User: The target is a NUDIX hydrolase: MCDYQVGVFPVTADDKLVLVTTRTSGYWIFPKGNVEPGRSDRDVARDEAYEEAGAVGALKSDYYEFETPQGKENRLRLYPMKVKELLKHFPEADERERMVVSFDKAEKMVEKDLREIIRKMRKKYA

The starting binder is: MDAEVERLLNDPEFMAWVREYGEEALGISELYAASATEEQREELFSAMASAIYEEFEADRRAAAQ

Backbone model:
Amino acid sequence: MCDYQVGVFPVTADDKLVLVTTRTSGYWIFPKGNVEPGRSDRDVARDEAYEEAGAVGALKSDYYEFETPQGKENRLRLYPMKVKELLKHFPEADERERMVVSFDKAEKMVEKDLREIIRKMRKKYA
Amino acid sequence: MDAEVERLLNDPEFMAWVREYGEEALGISELYAASATEEQREELFSAMASAIYEEFEADRRAAAQ
């Protein structure tokens, strides 16, 4: 039984955060997806970043885990990603909005649960 | 094309690592299946090679400590 999702915390070289919308409701979230049997969580997170945000970069080997009471799963594991490229063409470009924003703006754009995640994670970049 | 990426693509040890572990581990075949043009695939490969190299070097540095 797997009760978490995996994703990335994608930060650009100039310390901006990449966010995308959910496909249906337009909420701003991190790129993320479900655990896949037979694949490492880090590889799944990397794929989701490309597929959902066109974000390609180096992931750290460690993740940070957060409780997500609004989510379909109880927890979210985030791998910090140093974004090297934001591609214009990627699988879900026509289904999602993408923005690259300061941490301060990102906190105003996301729901409360994700705001706490940004507040904790951003301390690693100051 | 970035000069560092060009050097890596010409490094047979790095390319063997990418072919055996990078492509399979990253699901690169699924990324290609994303309806990409040849130009888009080349851009993706270049970006991925650079990112994978950075991860490879970071892992090597951590192991040396």
């Amino acid at each position: 039984m797997c009760d978490y999702q995996v994703g990335v915390f994608p930060v650009t070289a100039d310390d901006k955060l990449v966010l995308v919308t959910t496909r249906t409701s337009g909420y701003w979230i991190f790129p993320k997806g479900n655990v896949e049997p037979g694949r490492s969580d880090r590889d799944v997170a990397r794929d989701e970043a490309y597929e959902e945000a066109g974000a390609v970069g180096a992931l750290k080997s460690d993740y940070y885990e957060f409780e997500t009471p609004q989510g379909k799963e109880n927890r979210l594991r985030l791998y910090p990603m140093k974004v090297k490229e934001l591609l214009k063409h990627f699988p879900e470009a026509d289904e999602r909005e993408r923005m690259v924003v300061s941490f301060d703006k990102a906190e105003k754009m996301v729901e409360k649960d994700l705001r706490e995640i940004i507040r904790k994670m951003r301390k690693k970049y100051a | 094309m970035d000069a560092e990426v060009e050097r890596l693509l010409n490094d047979p040890e790095f390319m063997a690592w990418v072919r055996e572990y990078g492509e399979e581990a990253l699901g690169i075949s699924e990324l290609y299946a994303a309806s990409a043009t040849e130009e888009q695939r080349e851009e993706l490969f270049s970006a991925m090679a650079s990112a994978i190299y950075e991860e490879f070097e970071a892992d090597r540095r951590a192991a040396a400590q």

Advisor: Every structure and outcome here is a computed prediction, with no binding measurements behind it.

User: The first step is A to Y at position 25, in the binder's second helix. What happens?

Advisor: The starting design has no reliable placement on the target, so A25 has no contacts to name. The tyrosine version is a poorer predicted binder. Its placement is also uncertain, which leaves the cause open.

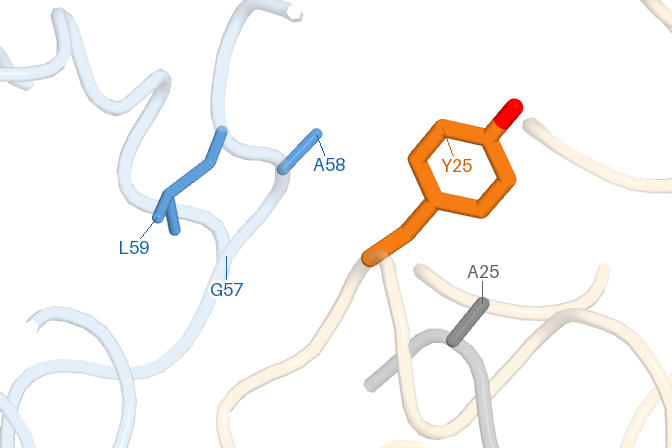
A to Y at position 25, with the old binder overlaid on the new pose, the old side chain gray, the new one orange and target G57, A58 and L59 blue. Dashes in these pictures mark polar contacts in a single prediction; some don't hold up in repeat predictions, and the text doesn't count them.

User: What about A to S at position 47, in the third helix?

Advisor: A47 likewise has no dependable partners. Adding a hydroxyl gives a poorer predicted binder than the start, with no settled pose to explain why.

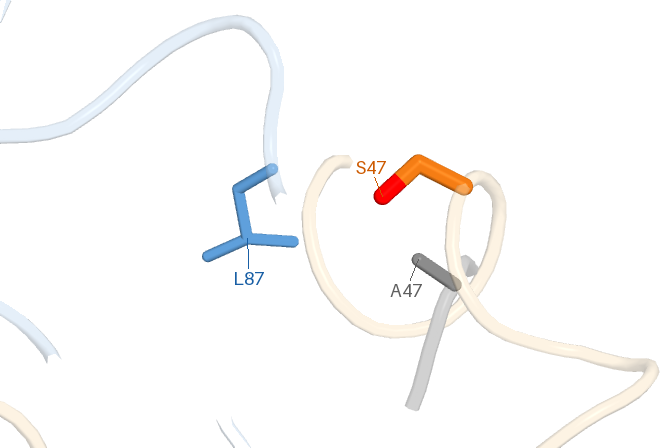
A to S at position 47 near target L87, with the old binder overlaid on the new pose.

User: And E to K at position 54, further along that helix?

Advisor: What E54 touches in the starting design is unclear. With its charge reversed, the design is a poorer predicted binder, and it still cannot be placed reliably.

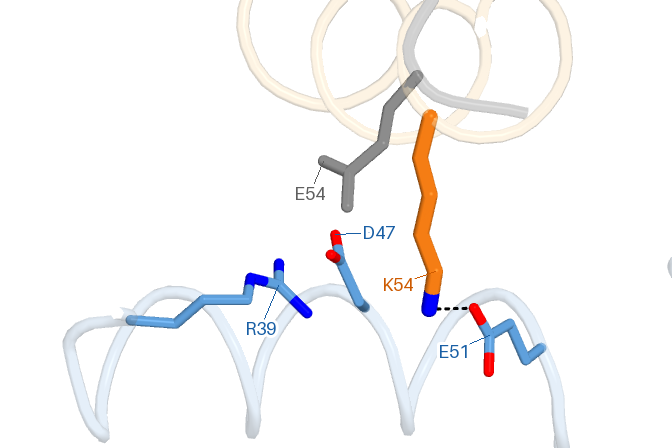
E to K at position 54 with target R39, D47 and E51, the old binder overlaid on the new pose.

User: How does E to I at position 54 compare?

Advisor: This replaces the same glutamate, whose partners are unresolved, and also yields a poorer predicted binder. The branched, nonpolar side chain brings no clear docking.

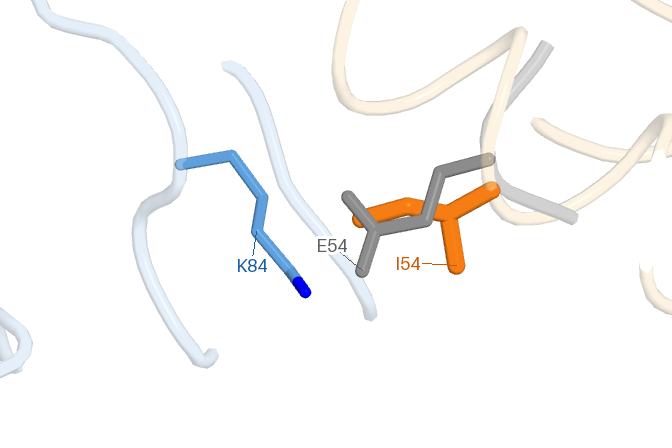
E to I at position 54 near target K84, with the old binder overlaid on the new pose.

User: And E to F at position 54?

Advisor: Again the result is a poorer predicted binder than the start, with an uncertain pose. Positive, aliphatic and aromatic replacements all lose ground, suggesting that the negative charge is useful.

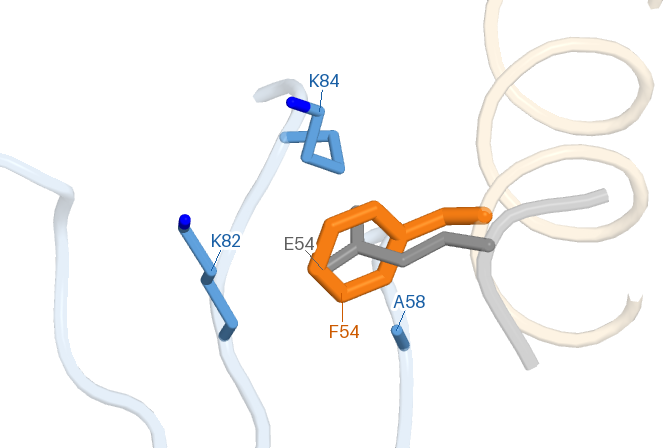
E to F at position 54, beside target A58, K82 and K84.

User: What does I to L at position 52, in the third helix, do?

Advisor: I52 has no contacts that can be trusted. The leucine version is a better predicted binder and becomes the best design so far. It takes a definite pose, with L52 just grazing target R46. So light a touch hardly explains the gain; leucine may help by favoring the helix more than isoleucine does.

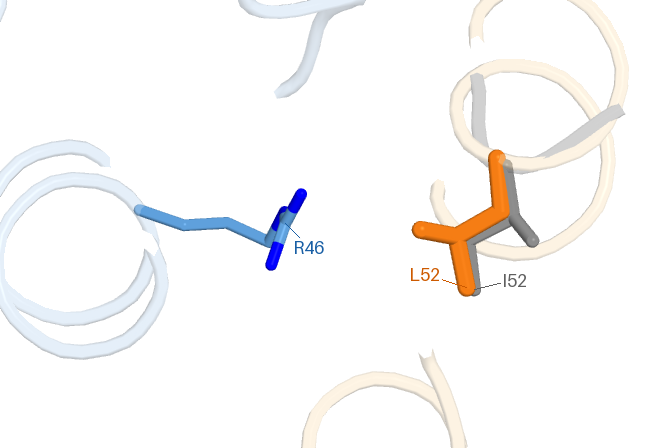
I to L at position 52, beside target R46.

User: Keeping L52, the next step is E to F at position 43, in the third helix.

Advisor: Binder E43 rests against target L87, close to the like charge of target E85. The edit makes a far poorer predicted binder, and the pose becomes uncertain. Any relief of repulsion is apparently outweighed, perhaps because the rigid ring fits badly.

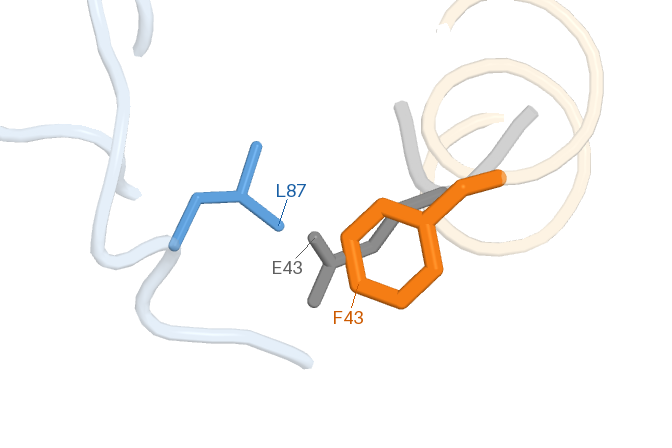
E to F at position 43 near target L87, with the variant overlaid on the earlier pose.

User: What about Q to L at position 40, early in that helix?

Advisor: Binder Q40 lies against target H89 and hydrogen bonds to it. With leucine, the design is a much poorer predicted binder and has no reliable placement. Leucine's side chain cannot make that hydrogen bond, which is a likely reason.

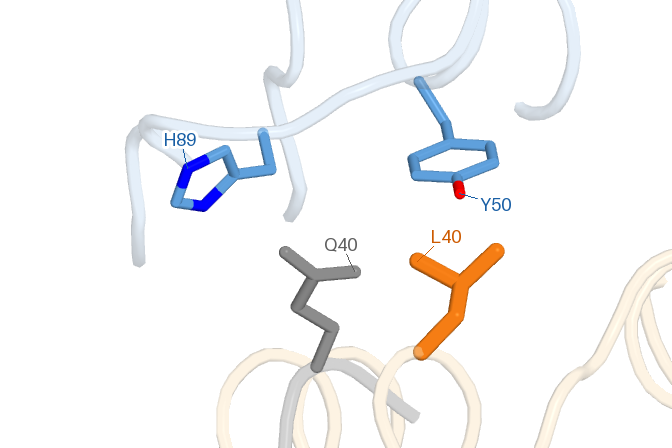
Q to L at position 40, with target Y50 and H89.

User: And A to I at position 47?

Advisor: In the best design so far, A47 nestles against target V56 and E85. Isoleucine gives a poorer predicted binder. The docking is no longer clear, possibly because a larger side chain holds the helix away from the target's strands.

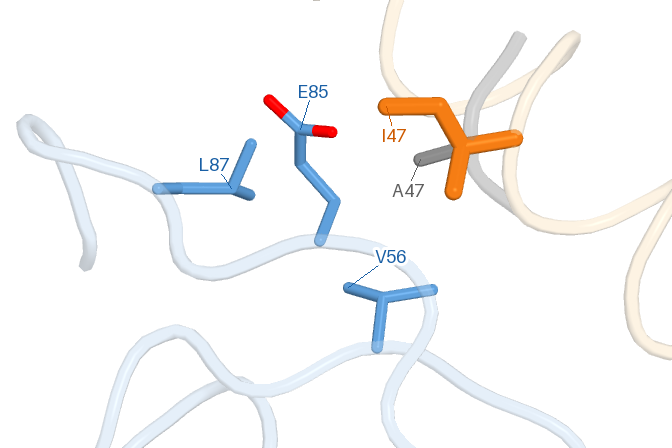
A to I at position 47, among target V56, E85 and L87.

User: How does Y to W at position 32, in the second helix, fare?

Advisor: Binder Y32 only brushes target Y50. The tryptophan variant is a far poorer predicted binder, without a dependable pose. The faint original contact does not account for that, though the larger ring or the missing hydroxyl could matter.

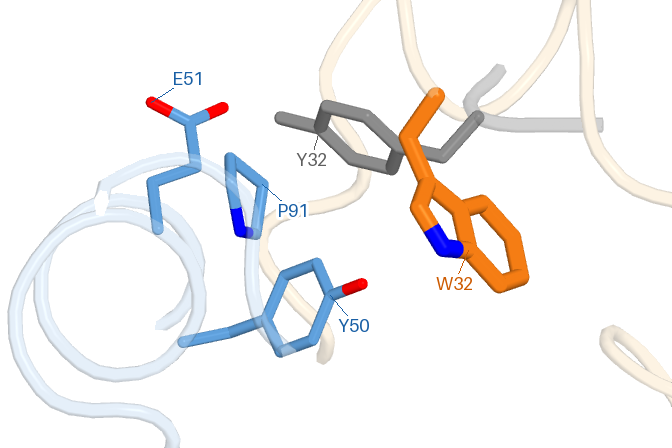
Y to W at position 32 with target Y50, E51 and P91, the variant overlaid on the earlier pose.

User: What comes of E to T at position 54?

Advisor: Binder E54 now sits against target A58 and forms salt bridges with target K82 and K84. Threonine leaves a much poorer predicted binder whose placement is unresolved. It probably fails to pair with those lysines, and like every other replacement tried here, it lacks the negative charge.

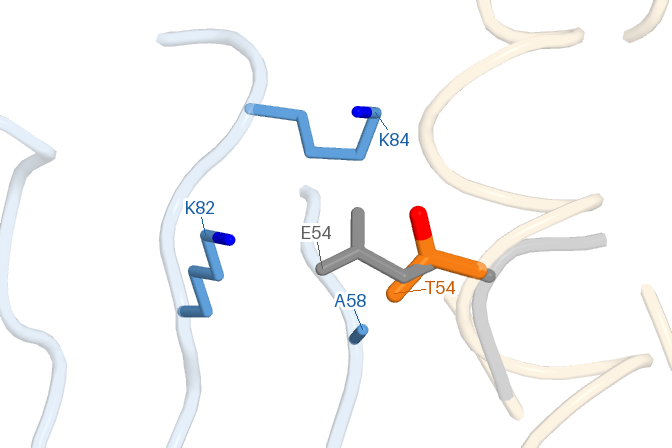
E to T at position 54 with target A58, K82 and K84, the variant overlaid on the earlier pose.

User: Next is L to M at position 44, in the third helix.

Advisor: Binder L44 presses against target Y50 and L87. The methionine version is a far poorer predicted binder and loses the defined pose. Both residues are hydrophobic, so leucine's branched shape seems to count.

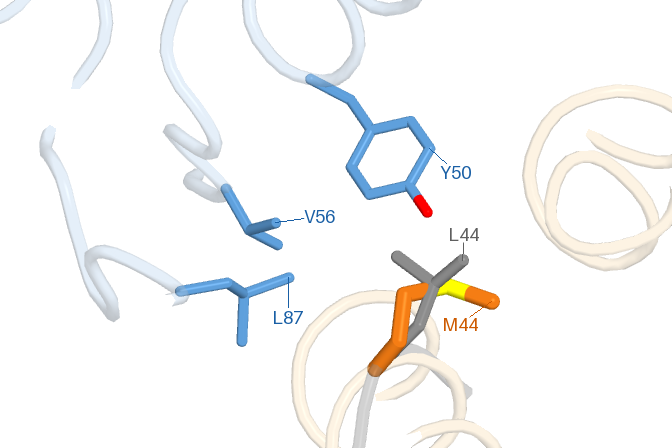
L to M at position 44, among target Y50, V56 and L87.

User: What about Q to N at position 40?

Advisor: This shortens the side chain that contacts and hydrogen bonds to target H89. A much poorer predicted binder results, with no trustworthy docking. Taken with the leucine edit here, that suggests the position needs both a polar group and glutamine's reach.

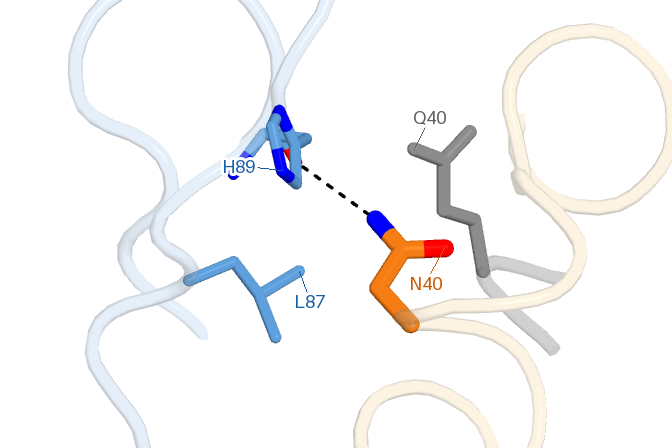
Q to N at position 40, with target L87 and H89.

User: And A to S at position 51, in the third helix?

Advisor: Binder A51 lies against target G57. Serine makes the design a far poorer predicted binder, and its placement turns uncertain. Glycine lets a helix approach closely, so the hydroxyl may be buried without a partner; serine also favors helices less.

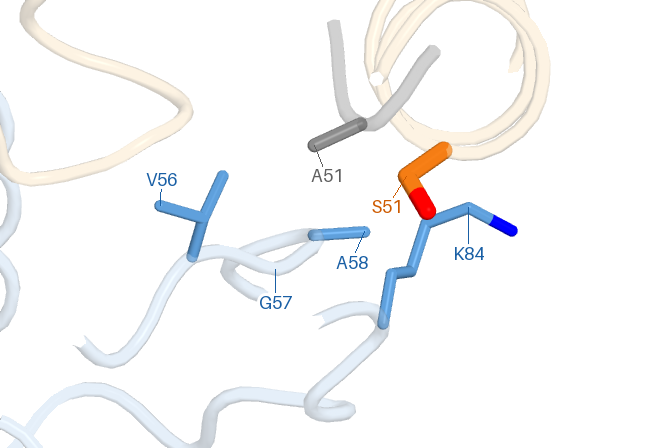
A to S at position 51 with target V56, G57, A58 and K84, the variant overlaid on the earlier pose.

User: How about L to N at position 44?

Advisor: The leucine is the one touching target Y50 and L87. With asparagine, this is a much poorer predicted binder that finds no clear pose. A polar amide probably suits that nonpolar patch badly, and neither it nor methionine appears to reproduce leucine's fit.

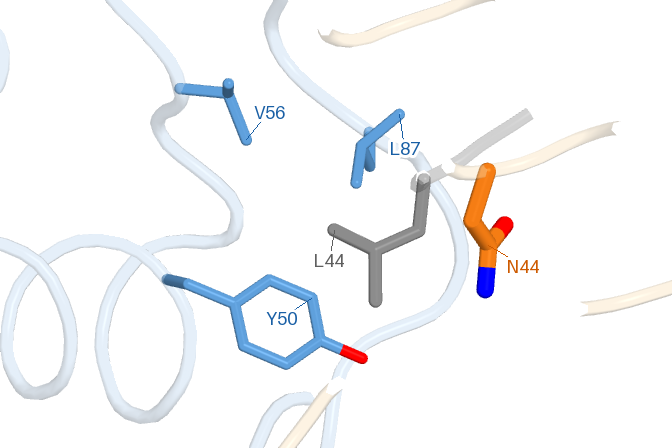
L to N at position 44 with target Y50, V56 and L87, the variant overlaid on the earlier pose.

User: What does S to K at position 50, in the third helix, do?

Advisor: Binder S50 makes glancing contact with target K84. The edit produces a better predicted binder, so K50 joins L52 in the best design so far. The lysine has no persistent target partner, so contacts do not explain the gain. It may stabilize the binder's helix.

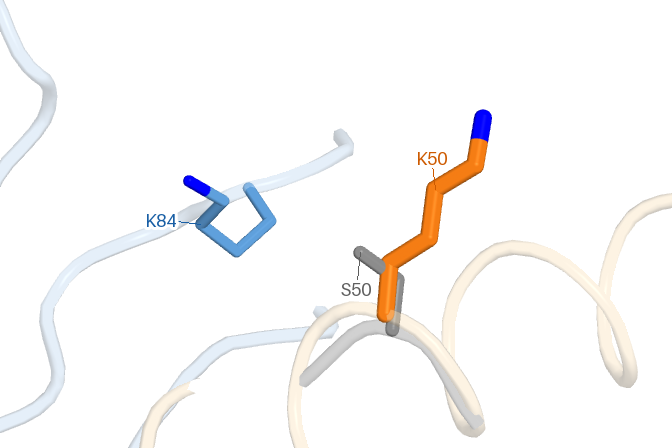
S to K at position 50, beside target K84.

User: From there, what about L to R at position 31, in the second helix?

Advisor: Binder L31 makes no lasting contact with the target. The arginine version is a better predicted binder and is carried forward. R31 lies against target E92 and forms a salt bridge with it, while binder A25 gains contact with target R46. These additions plausibly outweigh the nearby positive charge of target R23.

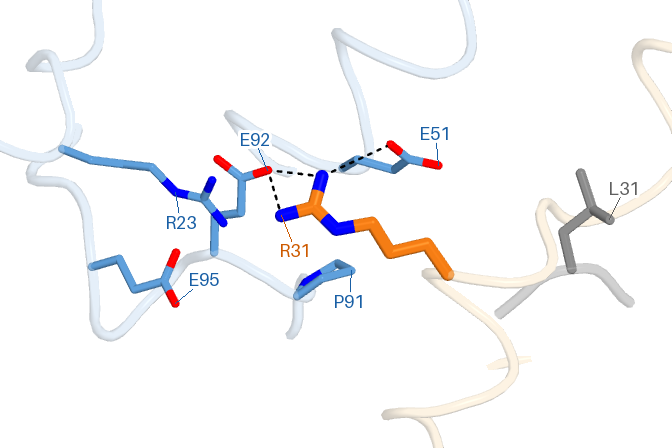
L to R at position 31 with target R23, E51, P91, E92 and E95, the old binder overlaid on the new pose.

User: And A to I at position 36, in the loop between the second and third helices?

Advisor: Binder A36 lightly touches target H89. Isoleucine gives a far better predicted binder, now the best design so far. I36 itself only skims target Y50, but binder R31 now rests against target R39, and binder Y32 meets target D47 and hydrogen bonds to target E51. The benefit looks indirect, perhaps from the bulkier loop residue reseating the second helix.

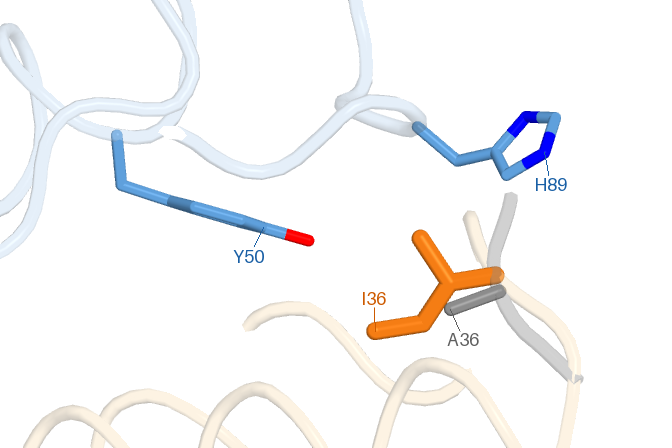
A to I at position 36, with target Y50 and H89.

User: With I36 in place, what does R to M at position 31 do?

Advisor: In this design, R31 forms a salt bridge with target D47 and lies along target R39 despite their like charges. Methionine makes a poorer predicted binder. M31 only grazes those residues, and binder Y32 loses its packing against D47. The salt bridge probably helps hold this helix in place.

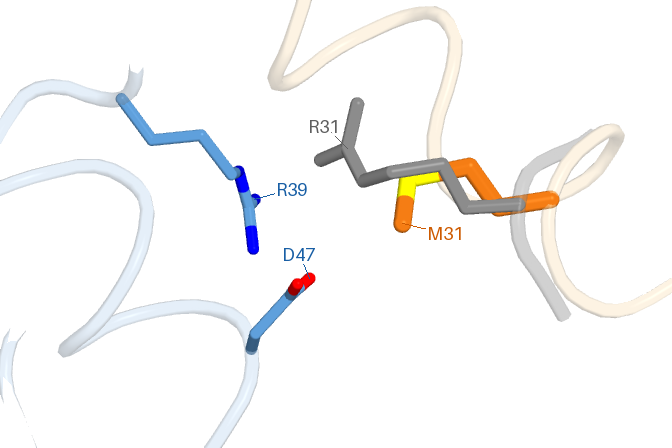
R to M at position 31, with target R39 and D47.

User: Which design is best overall?

Advisor: It combines L to R at position 31, A to I at position 36, S to K at position 50 and I to L at position 52. It is a far better predicted binder than the start, with a confidently modelled interface.

Its sequence is: MDAEVERLLNDPEFMAWVREYGEEALGISERYAASITEEQREELFSAMAKALYEEFEADRRAAAQ

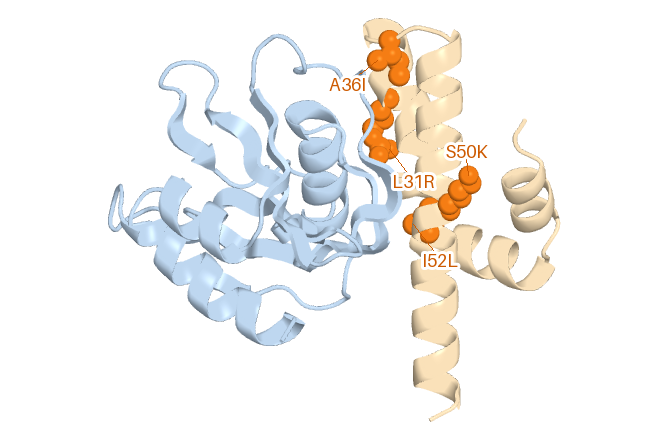
The whole final complex, with the target pale blue, the binder pale orange and side chains that differ from the start as orange spheres.

User: What does this target want from a binder?

Advisor: Along the binder's third helix, the predictions favor small alanines at 47 and 51 against target V56 and G57, leucine at 44 against target Y50, and glutamine at 40 reaching target H89. They favor glutamate at 54 for target K82 and K84, and glutamate over phenylalanine at 43 beside target L87.

On the second helix, they favor arginine at 31 pairing with target D47 and tyrosine at 32 hydrogen bonding to target E51. Binder I36, K50 and L52 are preferred too, probably for indirect reasons.

Other modelled contacts go untested by any edit. Binder E24 forms a salt bridge with target R39, binder E55 pairs with target R42 and R46, and binder I28 and M48 add packing.

The predictions disfavor enlarging the close-fitting alanines, removing the charge at 31 or 54, and assuming that similar residues are interchangeable. Even tryptophan at 32, asparagine at 40 and methionine at 44 each give a far poorer predicted binder.